Mutating a minibinder against RNase adapter RapZ

An arginine projects from a beta strand of the target, RNase adapter RapZ from the Terrabacteria group, in a site that also includes a helix and several charged loops. An 87-residue minibinder was mutated against this site. All structures and outcomes here were computed, so each change in binding is a prediction that was not measured.

Target sequence: MQFVIISGMSGAGKSRAASDLEDLGFYCVDNMPAEMIPQFAQLCLATKGRYEKVALVTDIRASMTFDALFQALQKLDDMHLQYSIYYIEASTAVIIKRYKETRRLHPLMKDGSTLENAIARERELLAPVRNRASAIIDTSNLSTGKLRGQLIDLVAGGMREHSMDVRVASFGFKYGLPLEADLVFDVRFLPNPYYIPELKHQTGLDEPVRSFVFKYQQTLDFVTKTEDLLSFLLPNYLDEGKTDLVIAVGCTGGKHRSVCIAKELFEFVSKKGYAATLSHRDMGRR

Starting binder: MFYFYIFFQLITKKELERFLKVIKKEIKKAVKILEKKYGEKVKGELDYDYKEYLIEVRISFDGKNPDKMIKFIEKYFFEVNKRLRRQ

Computed backbone of the complex, before any changes:
Amino acid sequence: MQFVIISGMSGAGKSRAASDLEDLGFYCVDNMPAEMIPQFAQLCLATKGRYEKVALVTDIRASMTFDALFQALQKLDDMHLQYSIYYIEASTAVIIKRYKETRRLHPLMKDGSTLENAIARERELLAPVRNRASAIIDTSNLSTGKLRGQLIDLVAGGMREHSMDVRVASFGFKYGLPLEADLVFDVRFLPNPYYIPELKHQTGLDEPVRSFVFKYQQTLDFVTKTEDLLSFLLPNYLDEGKTDLVIAVGCTGGKHRSVCIAKELFEFVSKKGYAATLSHRDMGRR
Amino acid sequence: MFYFYIFFQLITKKELERFLKVIKKEIKKAVKILEKKYGEKVKGELDYDYKEYLIEVRISFDGKNPDKMIKFIEKYFFEVNKRLRRQ
Repeated sequence: MQFVIISGMSGAGKSRAASDLEDLGFYCVDNMPAEMIPQFAQLCLATKGRYEKVALVTDIRASMTFDALFQALQKLDDMHLQYSIYYIEASTAVIIKRYKETRRLHPLMKDGSTLENAIARERELLAPVRNRASAIIDTSNLSTGKLRGQLIDLVAGGMREHSMDVRVASFGFKYGLPLEADLVFDVRFLPNPYYIPELKHQTGLDEPVRSFVFKYQQTLDFVTKTEDLLSFLLPNYLDEGKTDLVIAVGCTGGKHRSVCIAKELFEFVSKKGYAATLSHRDMGRR
Repeated sequence: MFYFYIFFQLITKKELERFLKVIKKEIKKAVKILEKKYGEKVKGELDYDYKEYLIEVRISFDGKNPDKMIKFIEKYFFEVNKRLRRQ
């Protein structure tokens, strides 16, 4: 099942995006209250195969708080439902032009406020949603045909990644700490394949080494706890405006344990929608 | 002989093919820069997995200047990744 949440700036084209997805076979629900999203998702799962493509448009107009949206997203995560957030935005000038052409009131307009102030307020309120988006679509200079083309590409399996790039690197402590690292994880406490003759000359890329490291519960526990920590840290680093993050994982030689763990963390951050690379700094040393 | 490994995780076949086209060219450029700057023979290899949408880059060299070359390679391909992801 493809489960898409359309969010974004009022006047940026959310309704057009929903219409395009509906033309592509999505069952679209407009103005879904955030509190109802988990119940609707459960219904879709229970009907098995009836709703394979679903799109929900979020709406700020009904005094809905973004706390309710985050609570709904947390419930979807607890259900292990895979979903995508498509965030639709445009420049302030373009949004103003579109509101003037339609003569509609912006949802955040109040007595004495300007349209510019309402747009700025909405950007501020939506920033946390934008930071979690799977894809960001800027419609400022997009024709309707180009918007449709981008949506086709996205639903065919492409996802827009978060704005922060993550480098995951393994290293050996005997060759020195990578000074550029923002986070350093020392995994020397894990069982060491070096002392197993059959594994000594292999690397953490080889299945026998990987199987040895991962058969121990303390390895599984470390990975689970570290991934929980990263689930908290990564959005907070994004919100601070960080554009690059370096996660370093170290063992003594940088050939076995750290290689295995770095690969797991790389896969994790990639699955969360971050642009990521993985390198093994010391694995090829003598 | 030293080997440096870099991996790129992608989500779709279309994205994989786009990255492969660029990464092939960037490997050739990186090898030329390394050979000119450090005077070592350098080999670049590329492999990929259509099931996992994973690209593997392997850069090998004799290791006269391993720390400087490793640092260059790592920075070079991290910047390539950033450029490709922003397009």

The binder's first strand paired with the target's backbone at Leu278 and His280, while its second helix lay across target Asp165, Arg167 and Thr277. Each round was built on and compared with the baseline, the best design up to that point.

Round 1 put methionine in place of Glu74 in the binder's second helix. The glutamate had formed a salt bridge with target Arg167 and a hydrogen bond with Ser279, though it sat near the like-charged Glu180. The mutant underperformed badly in silico and was dropped. It could not be placed confidently on the target, probably because methionine cannot replace those polar interactions.

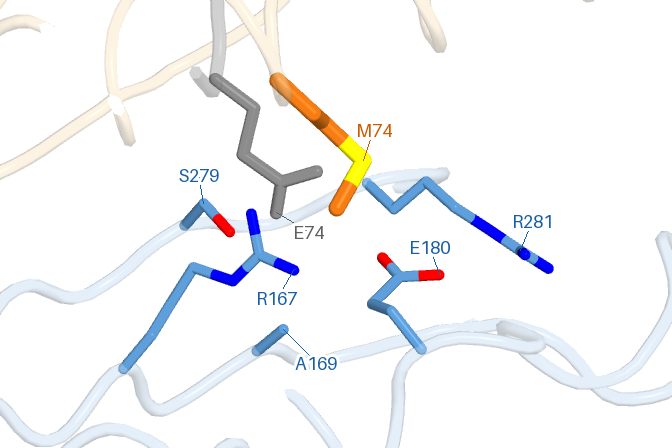
Methionine (orange) in place of Glu74 (gray), with target Arg167, Glu180 and Ser279 (blue). Only one of the repeated predictions is pictured each time, with dashes for its possible hydrogen bonds; the text follows the consensus of the predictions, so the two can differ.

Round 2 tried arginine in place of Ile11, a binder loop residue resting against target Met159. This design was predicted to bind more tightly and became the baseline. Arginine rested against the same methionine, so the contacts did not explain the gain.

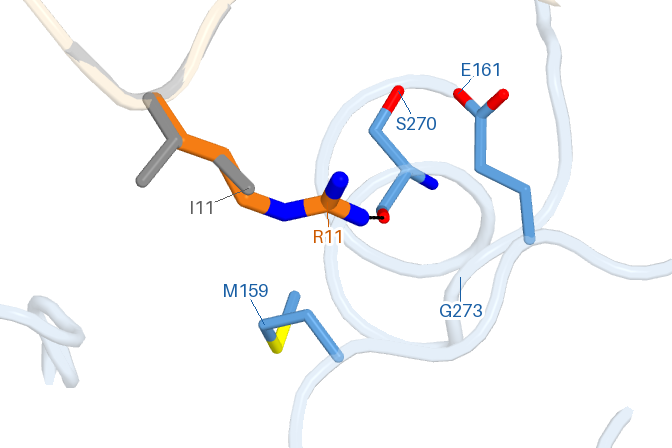
Arginine in place of Ile11, with target Met159 and Glu161.

In round 3, asparagine went in place of Glu52, a loop residue with no lasting target contact. Expected affinity stayed about the same, and Glu52 was retained. The asparagine also stayed clear of the target, so the lost charge presumably mattered little.

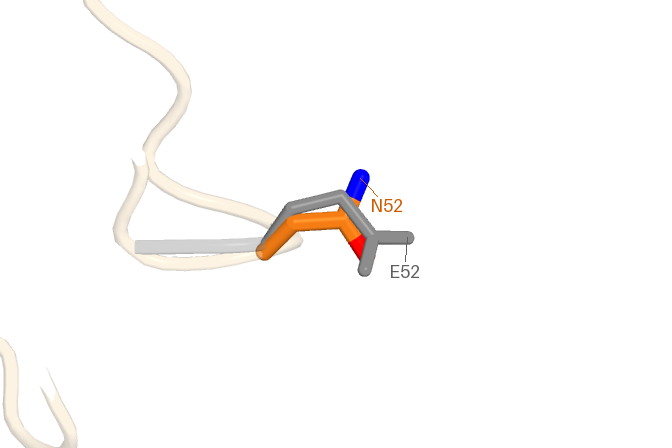
Asparagine in place of Glu52, with no target residue near enough to draw.

Round 4 combined phenylalanine in place of Tyr5 with tryptophan in place of Glu74. In the first strand, Tyr5 had touched target Leu205 and Met283 and paired with the His280 backbone, while Glu74 had engaged Arg167 and Ser279. By the model, the pair was far less likely to bind, and it was discarded. No reliable pose emerged. Round 1 made the missing glutamate the main suspect, although this round could not separate the mutations.

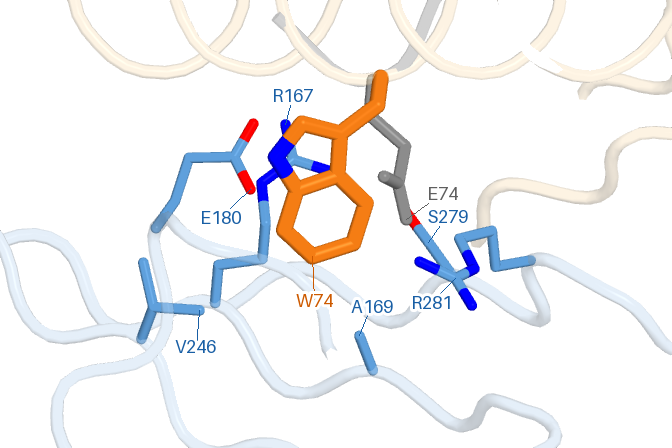
Tryptophan in place of Glu74, with target Arg167, Glu180, Val246 and Ser279.

Round 5 placed arginine at Glu74, reversing the charge that lay against target Arg167 and near Glu180. The mutation was expected to reduce affinity sharply and was not kept. Again the binder had no dependable placement. Arginine might have suited Glu180, but would have faced a like charge in Arg167. All three replacements lacked the carboxylate, which suggested that this group was what the position needed.

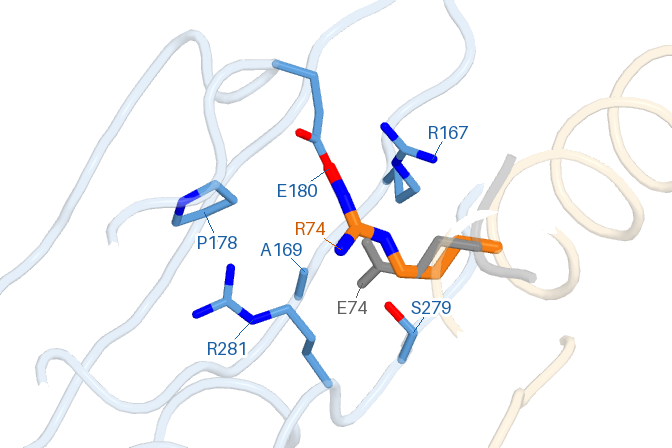
Arginine in place of Glu74, with target Arg167, Glu180 and Arg281.

Round 6 introduced aspartate in place of Phe2, which lay against target Arg285 at the start of the binder's first strand. The design outperformed the baseline in silico by a wide margin and replaced it. Asp2 still touched Arg285 and added a hydrogen bond to the Arg286 backbone. An acid plausibly suited this arginine-rich tail better than an aromatic ring did. Elsewhere, binder Gln9 and Arg85 gained hydrogen bonds to the backbone of target Ala276, while Phe7 lost some packing and Glu74 lost its salt bridge, so that bridge alone may not explain the glutamate's value.

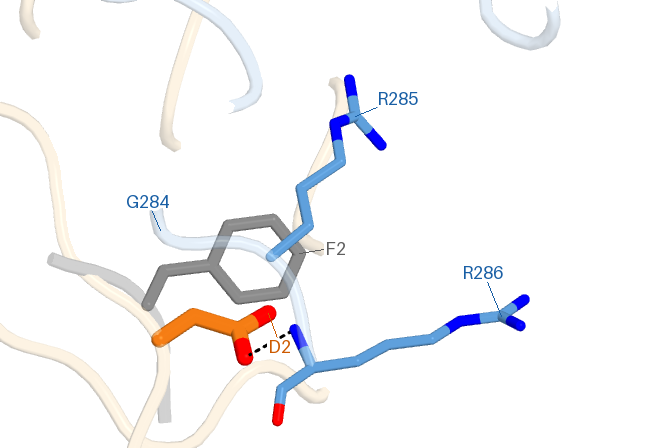
Aspartate in place of Phe2, with target Gly284, Arg285 and Arg286.

Round 7 paired isoleucine in place of Phe4 with lysine in place of Arg58. Phe4 had touched target Ser279 and Arg281 from the first strand, whereas Arg58, in the third strand, had no regular partner on the target. Tighter binding was predicted, and both mutations were carried forward. Ile4 touched only Arg281, and Lys58 remained out of contact. The Glu74 salt bridge returned and binder Phe7 gained packing against target Phe266 and His280, though Gln9 lost its backbone bond. A smaller, strand-favoring residue may have helped the strand settle, but neither mutation was tested alone.

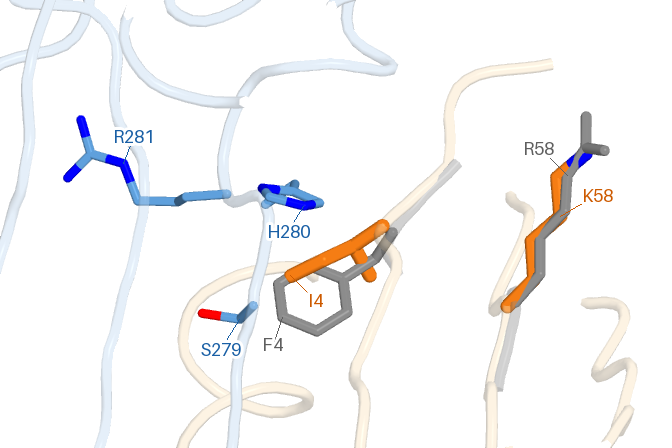
Isoleucine in place of Phe4 and lysine in place of Arg58, with target Ser279, His280 and Arg281.

Round 8 brought lysine in place of Gln9 and histidine in place of Arg85. The glutamine had lain against Phe266 and Ser270 on the target's helix; the arginine, late in the binder's second helix, had touched Ala275 and formed a salt bridge with Glu161. The model rated this design more likely to bind, making it the baseline. Lys9 kept the same partners, while His85 gave up the bridge and sat against Arg160 and Ala275. Binder Phe7 regained target Leu205, and binder Glu15 no longer lay near the like-charged Glu161. Better packing and less repulsion may have outweighed the lost bridge, with credit unresolved between the mutations.

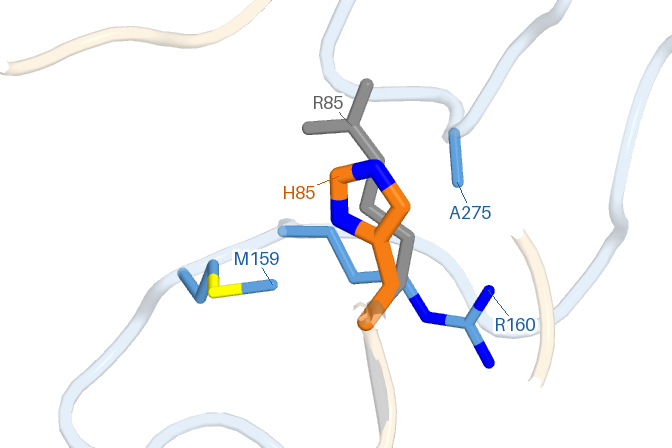
Histidine in place of Arg85, with target Met159, Arg160 and Ala275.

Round 9 altered the second helix, with isoleucine in place of Asp67 and tryptophan in place of Phe78. Asp67 had formed a salt bridge with target Arg285, and Phe78 had covered Asp165, Val166, Arg167 and Asp244. The result was predicted to bind more weakly and was set aside. Ile67 made no lasting contact, and Trp78 traded Val166 for Val246. Losing an acid beside the basic tail was a plausible cause, though the larger ring could also have contributed.

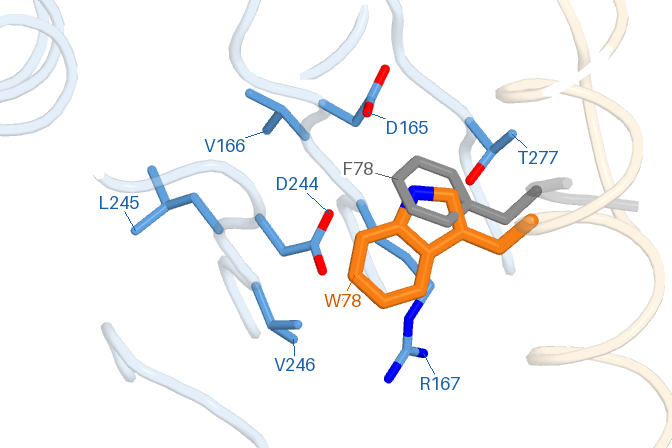
Tryptophan in place of Phe78, with target Asp165, Val166, Arg167, Asp244 and Val246.

Round 10 tested phenylalanine in place of Tyr5 with isoleucine in place of Arg11. Tyr5 still lay against target Leu205 and Met283, and Arg11 by now hydrogen-bonded to the Met159 backbone. The design performed about level with the baseline in silico and was not adopted. Phe5 preserved the tyrosine's contacts, including the backbone pairing, so the hydroxyl appeared dispensable and Trp74 looked more clearly responsible for round 4. Ile11 only grazed Arg160, leaving the earlier benefit of arginine unexplained.

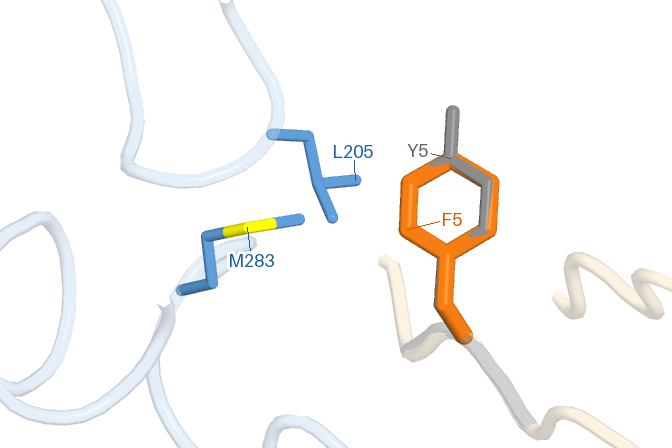
Phenylalanine in place of Tyr5, with target Leu205 and Met283.

Round 11 used valine in place of both Ile6, which touched target Ser279 from the first strand, and Pro66, which touched Arg285 from the second helix. Predicted binding hardly moved, so the baseline stood. Val6 only brushed Thr277, Leu278 and Ser279, while Val66 kept the Arg285 contact. Both positions seemed to tolerate another small nonpolar side chain.

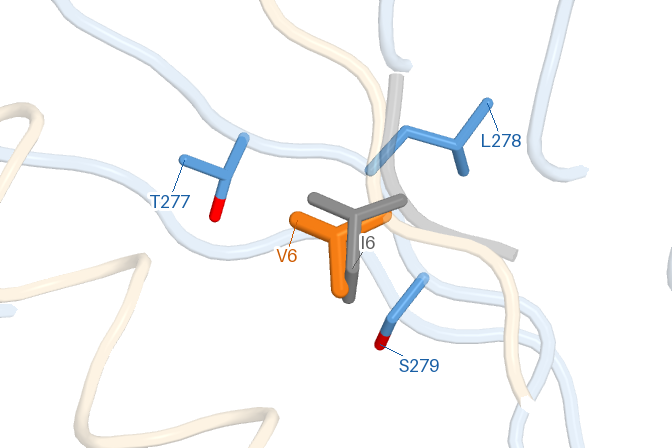
Valine in place of Ile6, with target Thr277, Leu278 and Ser279.

In round 12, methionine went in place of Glu15 and asparagine in place of Gln87. Glu15, in the first helix, had leaned on target Met159, which the terminal Gln87 just reached. By the model, binding was about as likely as before, and neither mutation was kept. Met15 touched Gly158 as well as Met159, and Asn87 lost contact. Extra packing on this loop apparently offered little.

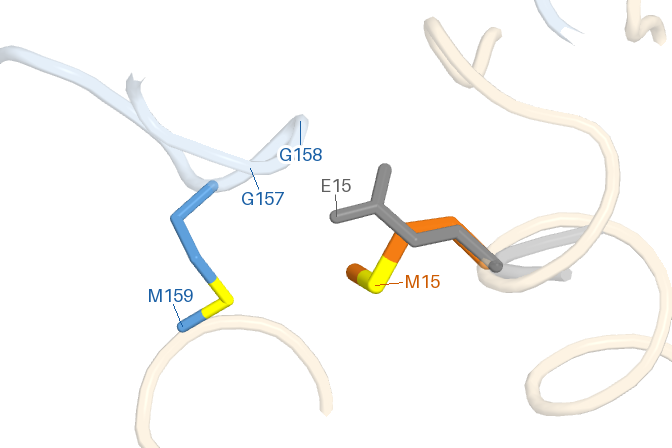
Methionine in place of Glu15, with target Gly157, Gly158 and Met159.

Round 13 put leucine in place of Met1, which skimmed target Gly284. No real change in affinity was expected, and methionine stayed. Leucine skimmed Gly284 and Arg286, contacts probably too light to matter.

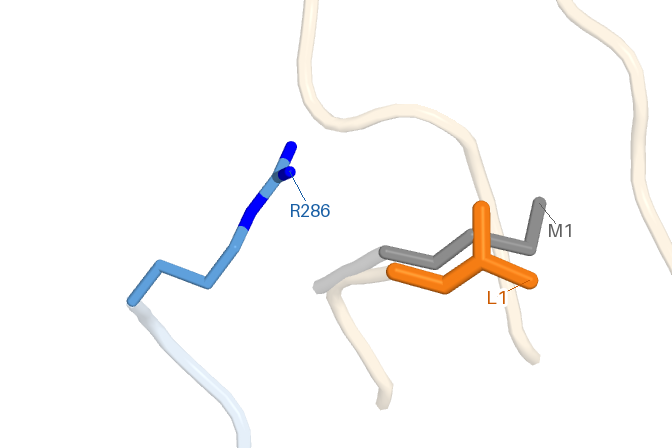
Leucine in place of Met1, with target Arg286.

Round 14 tried leucine in place of Phe8, a first-strand residue lying on target Thr277. The mutant was predicted to bind about as tightly as the baseline and was passed over. Leu8 made only glancing contact with Phe266, Ala276 and Thr277, suggesting that the ring had contributed little.

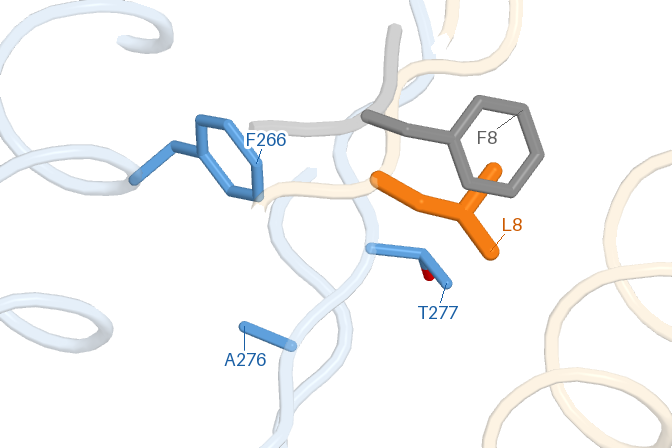
Leucine in place of Phe8, with target Phe266, Ala276 and Thr277.

Round 15 combined glutamate in place of Asp2 with glycine in place of Arg11. Asp2 had held target Arg286 through a salt bridge and a hydrogen bond to its backbone, and Arg11 had bonded to the Met159 backbone. The pair ran even with the baseline in silico and was not carried forward. Glu2 lay against Arg285 and Arg286 without those bonds, and Gly11 had no stable contact. Negative charge at position 2 may have mattered more than exact geometry, and Arg11 again seemed dispensable.

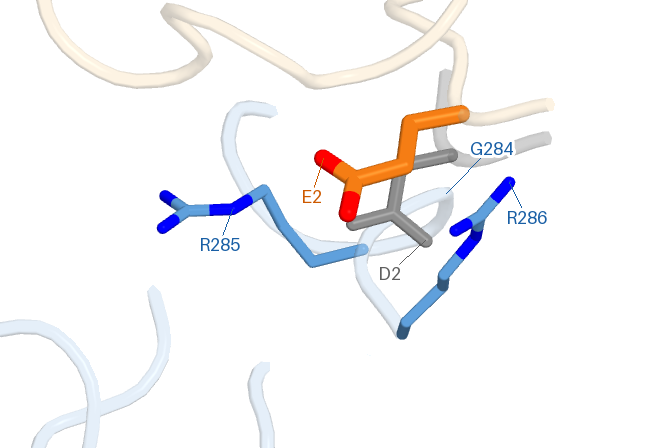
Glutamate in place of Asp2, with target Gly284, Arg285 and Arg286.

The best design overall came from round 8, carrying Asp2, Ile4, Lys9, Arg11, Lys58 and His85. It had a confidently modelled interface and far outperformed the starting binder in silico.

Final binder: MDYIYIFFKLRTKKELERFLKVIKKEIKKAVKILEKKYGEKVKGELDYDYKEYLIEVKISFDGKNPDKMIKFIEKYFFEVNKRLHRQ

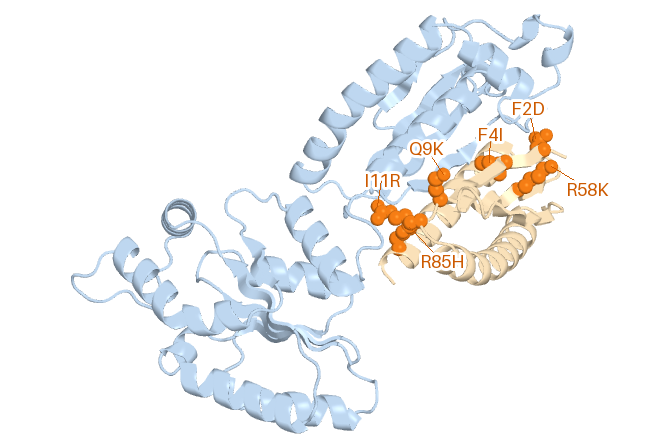
The final complex, with the target pale blue, the binder pale orange and side chains that differ from the start as orange spheres.

The predictions favored a binder strand paired with target Leu278 and His280, with aromatic rings at binder positions 5 and 7 against Leu205, Met283 and Phe266, although position 7 was never varied. Above all they favored acids facing the target's arginines: glutamate at 74 beside Arg167 and Ser279, aspartate or glutamate at 2 beside Arg285 and Arg286, and probably aspartate at 67. Ile4, Lys9 and His85 were supported only as members of pairs, and positions 1, 6, 8, 11, 15, 52, 66 and 87 looked tolerant. The changes to avoid, by the model, were a nonpolar or positive side chain at 74, a return to phenylalanine at 2, and isoleucine at 67 together with tryptophan at 78.